An arginine on a loop, a positive charge close to a leucine and a tyrosine, marks this site on an SCP domain-containing protein from Plagiorchiida. The binder is a nanobody, numbered sequentially along its chain. No design here has been made or tested; structures and outcomes alike are computed.

Target sequence: MQFGLGCITLTLLLVSGLSKITEREKHSLLTLHNQAREKALLGKILGQPAALRMPMMVWDDRLAQKAEIWSNKCTVGHDSKSDRADPRWSWVGQNFAAGGSVELGFNLWFNEHSSYNISTLKCNGVCGHYTQIIWADSTSLGCGVTDCPRSTFLYGKSIVCNYGPG

Starting nanobody: QVKLQESGGGLVQPGGSLRLSCASSVPIIRFFILGWYRQAPGKQRELVAGIFPNGIADYADSVKGRFTISRDDAKNTVFLQMNSLTTEDTAVYYCNANEDDGSSSTNYWGQGTQVTVSS

Predicted structure:
């Protein structure tokens, strides 16, 4: 179909301020989670016993879509439990990080293992991001990543991962 | 109840230095992100510097190289060393702490301390 009006067809991309997780970031986050869970299963996390079971997680697009929506807010913290809810699970978990790369963000979460004592269930600091990564019941992962304006979010990337269940 | 109390603000000449402190009523190892914000008259509050538990810090471009955030976990205190101050740094400075339990988070704010840079 030809438009004979001699006017320029202006297609405005109205997604300013929005970005999406890249295929590289998706692959990295899924791989890093599953590598950490394999280490837990094999007893290879320093200071932690071997897990009895630790199934591989698979990527879930619905979890990822909701994580992307929250990530695009460029806000430190979590969305509400109802905002990320999914009828497949009674609870959807979430990890939030900020940083220059998804690998740095993941390392902030995973390195919490050094503060966690599984035999007493005590944490000397922050541990909830690590314990979510190695939560044996979690079967599904979906993440969002946003390159945030440094005028409102100085850490660079907002990195949000949702877990089903959490 | 978590309470954050800033101190160290005041009047300083351009080129001068100040050190802000933020004392926490609870151990600061509980917090996932600690930060300093500022709000100048008629402007929106802006994030100035943030620090994670592992000591990694990041800064607004306007203060990078002049300001240093640090934490002393034994003293439950967060600091902001401010060097080479200019009149553009005049603002109320707020301490912020993000407590994250892995499923939800709470942000705590101090009441602020005034920094005024004028000749």
């Amino acid at each position: 179909m030809q438009f004979g009006l001699g006017c320029i067809t202006l297609t405005l991309l109205l997604v300013s301020g929005l970005s999406k997780i890249t295929e590289r970031e998706k692959h990295s986050l899924l791989t890093l989670h599953n590598q950490a869970r394999e280490k837990a299963l094999l007893g290879k996390i320093l200071g932690q016993p071997a897990a009895l079971r630790m199934p591989m997680m698979v990527w879930d697009d619905r979890l990822a879509q909701k994580a992307e929506i929250w990530s695009n807010k460029c806000t430190v913290g979590h969305d509400s439990k109802s905002d990320r809810a999914d009828p497949r699970w009674s609870w959807v978990g979430q990890n939030f990080a900020a940083g220059g790369s998804v690998e740095l963000g993941f390392n902030l979460w995973f390195n919490e293992h050094s503060s966690y004592n599984i035999s007493t269930l005590k944490c000397n600091g922050v541990c909830g991001h690590y314990t979510q990564i190695i939560w044996a019941d979690s079967t599904s992962l979906g993440c969002g990543v946003t390159d945030c304006p440094r005028s409102t979010f100085l850490y660079g990337k907002s990195i949000v991962c949702n877990y089903g269940p959490g | 109840q978590v309470k954050l109390q800033e101190s160290g603000g005041g009047l300083v000449q351009p080129g001068g230095s100040l050190r802000l402190s933020c004392a926490s009523s609870v151990p600061i190892i509980r917090f996932f992100i600690l930060g300093w914000y500022r709000q100048a008259p008629g402007k929106q509050r802006e994030l100035v510097a943030g620090i994670f538990p592992n000591g990694i810090a990041d800064y607004a471009d306007s203060v990078k190289g002049r300001f240093t955030i640090s934490r002393d976990d034994a003293k439950n205190t967060v600091f902001l060393q401010m060097n080479s101050l200019t009149t553009e740094d005049t603002a109320v400075y707020y301490c912020n702490a993000n407590e994250d339990d892995g499923s939800s988070s709470t942000n705590y704010w101090g009441q602020g301390t005034q920094v005024t840079v004028s000749s």

## Round 1: position 53

What does proline 53 to histidine do in the binder's CDR2? The proline has no lasting contact with the target.

Result: The substitution is predicted to stabilize the complex and enters the working design. His53 packs against the target's Leu108, Glu112 and Val126, hydrogen bonding to Glu112 and the Leu108 backbone. A ring that both packs and bonds probably suits this mixed patch, even though binder Lys64 now approaches the like-charged target Arg150.

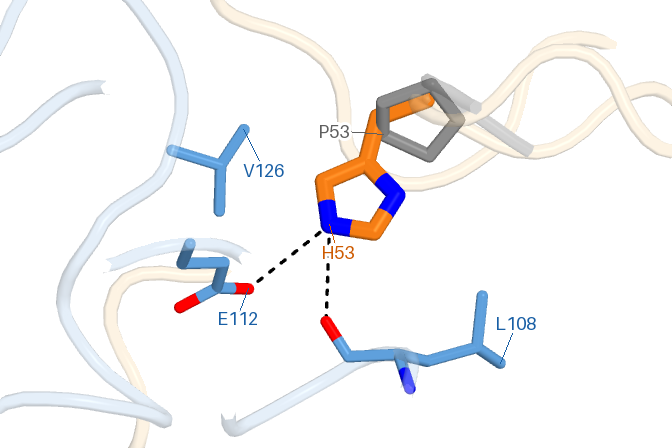
Proline 53 to histidine near Leu108, Glu112 and Val126, with the old side chain gray, the new orange and target residues blue. The close-ups each come from a single predicted structure, whose polar contacts are dashed; the text goes by what most predictions agree on, which may be fewer bonds.

## Round 2: position 30

Arg30 in CDR1 grazes the target's Gly125 and Val126. How does arginine 30 to leucine fare?

Result: Leucine comes out ahead in the prediction and is kept. It brushes the same residues, so contacts do not explain the gain; an uncharged side chain may better suit these nonpolar neighbors.

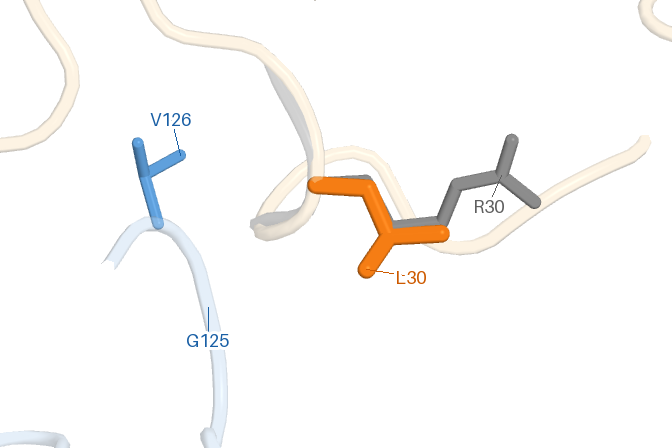
Arginine 30 to leucine beside target Gly125 and Val126.

## Round 3: position 52

Phe52 in CDR2 rests against the target's Ala98, Leu108 and Tyr155. What follows from phenylalanine 52 to tyrosine?

Result: The prediction puts tyrosine behind, so Phe52 stays. Tyr52 trades packing on Ala98 for a hydrogen bond to its backbone. Two more hydrogen bonds form elsewhere, but binder Phe32 loses target Phe96, and binder Ser103 loses Trp91 and a bond to Gln94. Accommodating the hydroxyl may shift the whole binder.

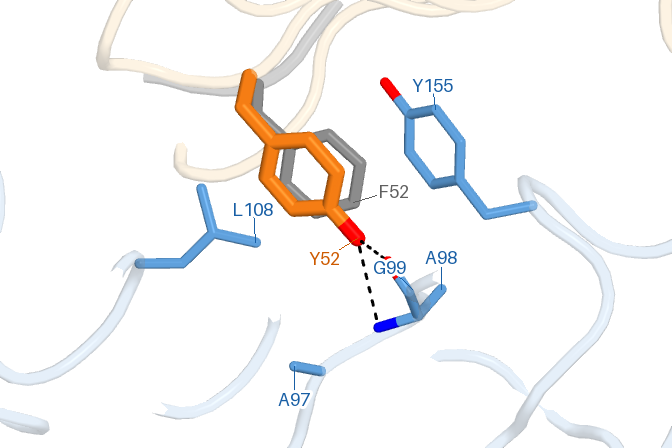
Phenylalanine 52 to tyrosine among target Ala98, Leu108 and Tyr155.

## Round 4: position 32

Phe32 in CDR1 packs against the target's Phe96 and His129. What happens with phenylalanine 32 to isoleucine?

Result: This is predicted to destabilize the complex greatly and is dropped. Ile32 retains only His129, while binder His53 stops packing on target Leu108 and Glu112. The shorter, branched side chain probably cannot fill the ring's space, unsettling nearby contacts.

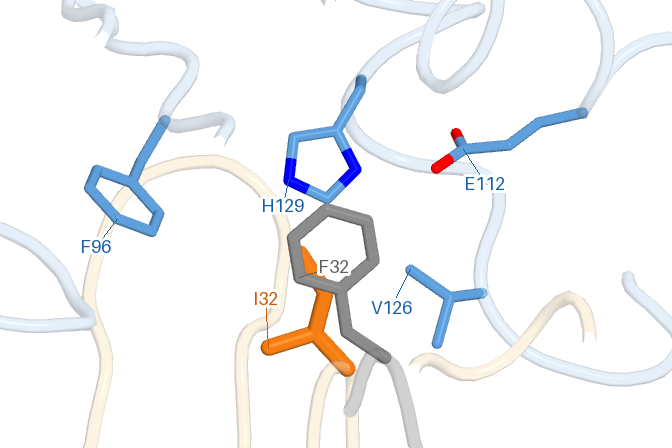
Phenylalanine 32 to isoleucine near target Phe96 and His129.

## Round 5: position 107

Does asparagine 107 to arginine matter in CDR3, where the asparagine only skims the target's Val76?

Result: The prediction is essentially level, and Asn107 remains. Arginine skims Val76 too, with no evident partner for its charge.

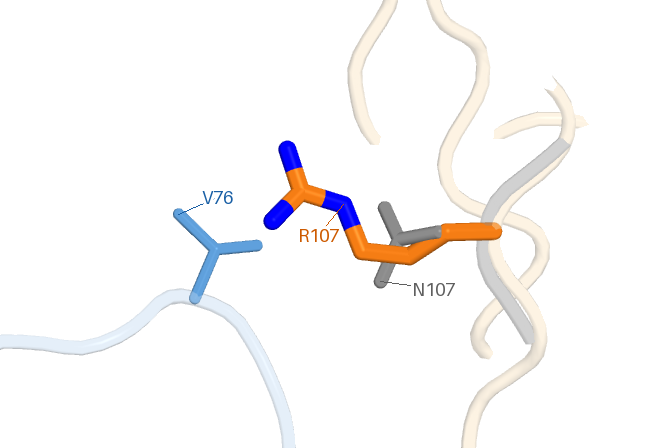
Asparagine 107 to arginine beside target Val76.

## Round 6: position 33

Ile33 in CDR1 lightly touches the target's Val76 and Phe96. What is the effect of isoleucine 33 to proline?

Result: Proline comes out far behind in the prediction and is discarded. It packs on Val76, but binder His53 loses its packing on target Leu108 and Glu112 and its bond to Glu112. Proline restricts the backbone and lacks an amide hydrogen, which may distort the neighboring loops.

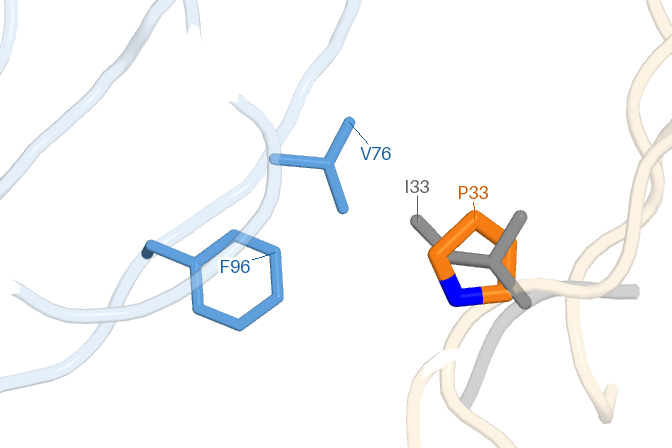
Isoleucine 33 to proline near target Val76 and Phe96.

## Round 7: position 104

What about serine 104 to glycine in CDR3, where the serine just reaches the target's His78?

Result: Glycine is predicted to destabilize the complex, so Ser104 stays. The faint His78 contact persists, but binder Ser103 loses a bond to target Gln94, and binder Asp58 leaves target Leu154. Added loop flexibility is a possible cause.

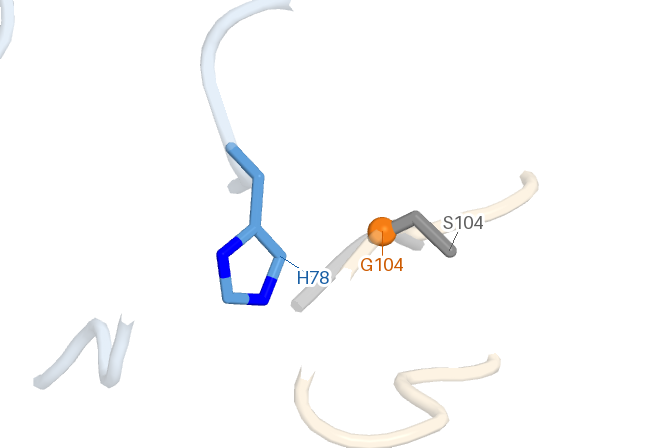
Serine 104 to glycine beside target His78.

## Round 8: position 56

Ile56 in CDR2 makes no consistent contact. What does isoleucine 56 to methionine change?

Result: Predicted stability hardly moves, and the working design keeps Ile56. Methionine reaches the target's Leu108, but immobilizing its flexible side chain may offset that packing.

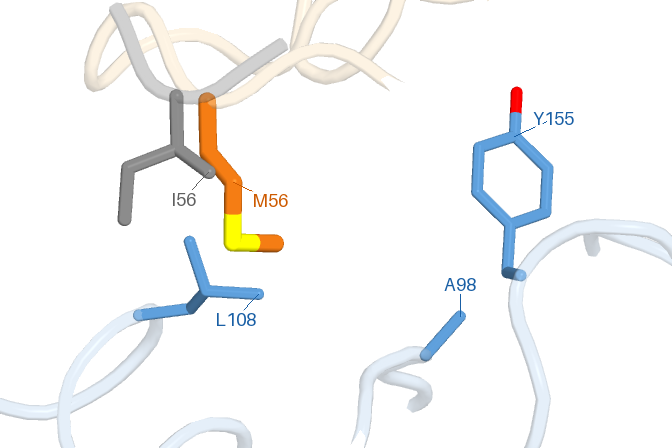
Isoleucine 56 to methionine near target Ala98, Leu108 and Tyr155.

## Round 9: position 58

Asp58 in CDR2 forms a salt bridge with the target's Arg150 and packs on Leu154 and Tyr155. How does aspartate 58 to tyrosine compare?

Result: Tyrosine comes out ahead in the prediction and joins the working design. The salt bridge disappears, while the ring lies against Gly99, Leu154 and Tyr155. Covering this largely nonpolar surface probably outweighs the charge pair, especially as binder Asp61 still pairs with Arg150.

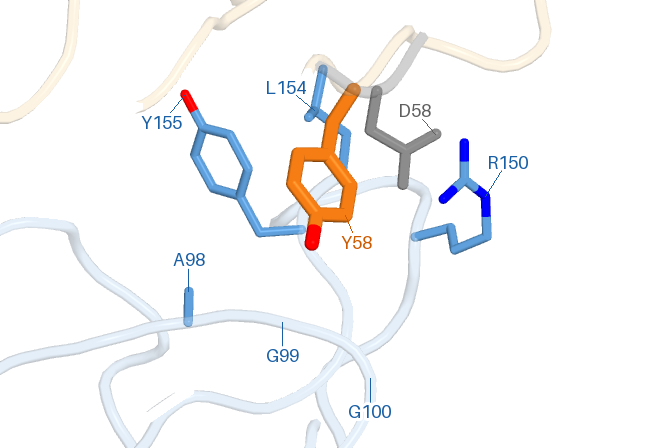
Aspartate 58 to tyrosine among target Gly99, Arg150, Leu154 and Tyr155.

## Round 10: position 103

Ser103 in CDR3 packs on the target's Trp91 and hydrogen bonds to Arg84 and the Gln94 backbone. What comes of serine 103 to asparagine?

Result: The two are about even in the prediction, and Ser103 is retained. Asparagine keeps only the Trp91 packing. The hydrogen bonds therefore seem dispensable, so losing a Gln94 bond is unlikely by itself to explain other rounds.

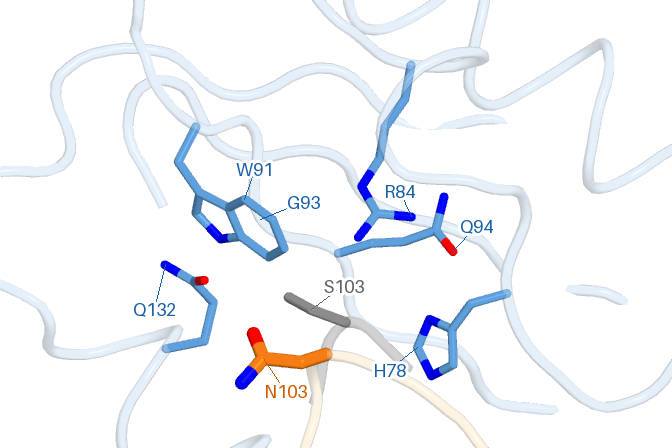
Serine 103 to asparagine near target Arg84, Trp91 and Gln94.

## Round 11: position 31

Phe31 in CDR1 makes glancing contact with the target's Val126. What does phenylalanine 31 to leucine do?

Result: No clear change is predicted, so Phe31 stays. Leucine also grazes Val126. Binder Leu30 gains packing on target Gly125, while binder Phe32 loses Phe96 and Tyr59 loses its bond to Arg150. An aromatic ring appears optional at position 31.

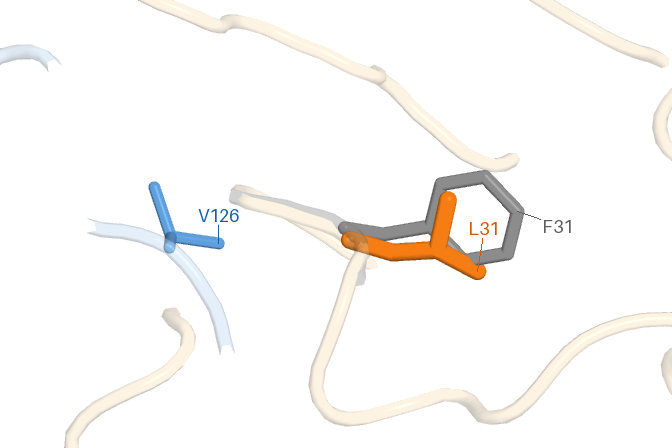
Phenylalanine 31 to leucine beside target Val126.

## Round 12: position 31 again

And phenylalanine 31 to serine, starting from the same light touch on target Val126?

Result: Serine falls behind in the prediction and is set aside. It still grazes Val126, and although some packing appears elsewhere, binder Ser103 loses its bonds to target Gln94. Since leucine is tolerated, hydrophobic bulk here may support the binder's own loop.

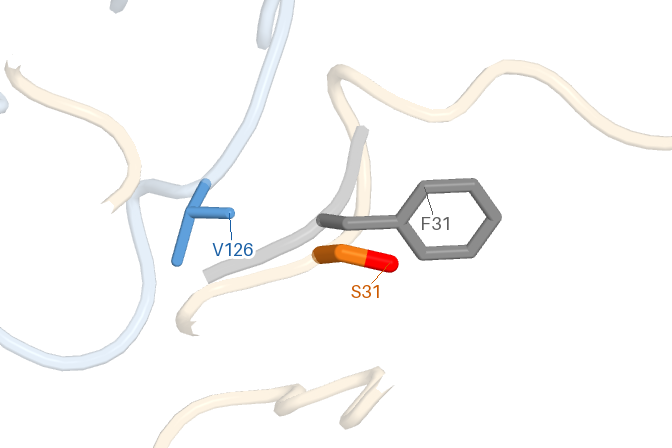
Phenylalanine 31 to serine beside target Val126.

## Round 13: position 105

Ser105 in CDR3 brushes the target's Gly77 and His78. How does serine 105 to glycine turn out?

Result: The computed stability is much the same, and Ser105 stays. Glycine brushes only His78, and binder Asp100 stops packing on target His129. This serine apparently contributes less than its neighbor at 104.

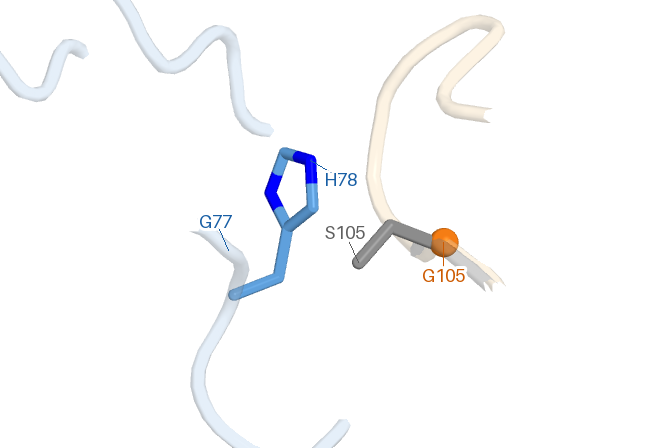
Serine 105 to glycine near target Gly77 and His78.

## Round 14: position 59

Tyr59 in CDR2 hydrogen bonds through its backbone to the target's Arg150. Does tyrosine 59 to arginine make a difference?

Result: Neither leads in the prediction, and Tyr59 is kept. Arginine makes the same bond, probably because a backbone contact depends little on the side chain.

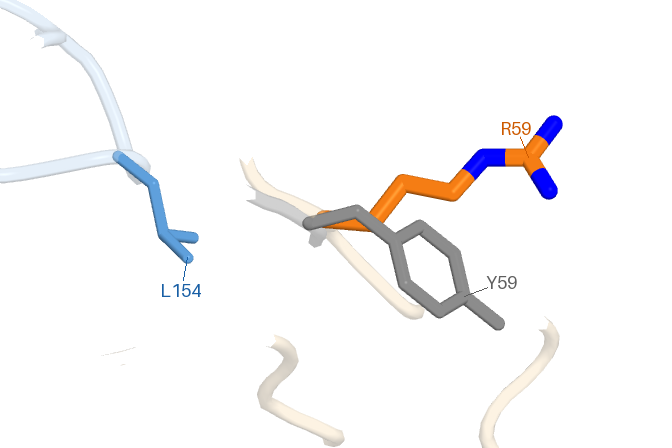
Tyrosine 59 to arginine, with target Leu154.

## Round 15: position 50

Gly50 in CDR2 sits in marginal contact with the target's Tyr155. What happens with glycine 50 to arginine?

Result: Arginine is predicted to destabilize the complex severely, so Gly50 remains. It only grazes the target's Val76, Phe153 and Tyr155, and binder Leu47 loses its packing on Tyr155. A long, charged side chain probably crowds this nonpolar space.

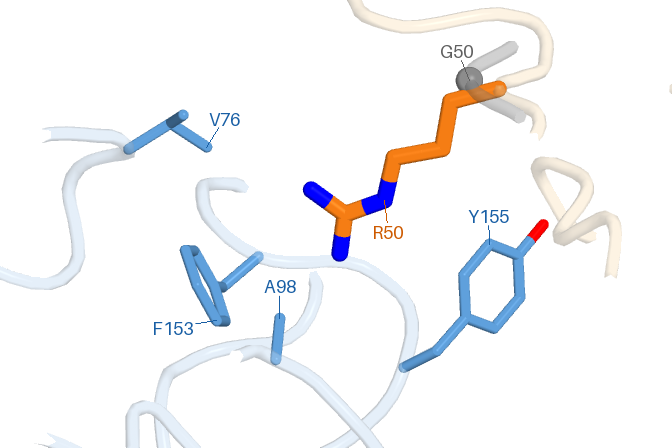
Glycine 50 to arginine among target Val76, Phe153 and Tyr155.

## What this target wants

The best design combines proline 53 to histidine, arginine 30 to leucine and aspartate 58 to tyrosine. It comes out far ahead of the start in the prediction, with a confidently modelled interface.

Final nanobody: QVKLQESGGGLVQPGGSLRLSCASSVPIILFFILGWYRQAPGKQRELVAGIFHNGIAYYADSVKGRFTISRDDAKNTVFLQMNSLTTEDTAVYYCNANEDDGSSSTNYWGQGTQVTVSS

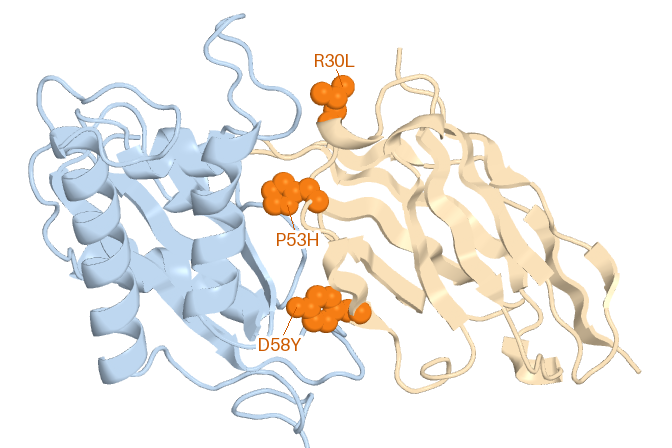
The final complex, target pale blue and binder pale orange, with side chains that differ from the start as orange spheres.

The predictions favor rings at the heart of the binder's interface: Phe32 against the target's Phe96 and His129, Phe52 against Ala98, Leu108 and Tyr155, and Tyr58 over Gly99, Leu154 and Tyr155. At binder position 53 they favor histidine, which packs by target Leu108 and bonds to Glu112. Leucine is preferred to arginine at 30, and a sizable hydrophobic residue to serine at 31.

Other modelled contacts go untested by substitution: binder Ile29 on target Asn124 and Gly125, Leu47 on Leu154 and Tyr155, Asp61 with Arg150, Asp100 with His78 and His129, and Asp101 with the backbone of Cys127 and Gly128. Binder positions 56, 59, 103, 105 and 107 tolerate the one alternative tried at each.

The predictions argue most strongly against replacing the binder's Phe32 with isoleucine, Ile33 with proline or Gly50 with arginine. They also disfavor a hydroxyl on the ring at 52 and glycine at 104.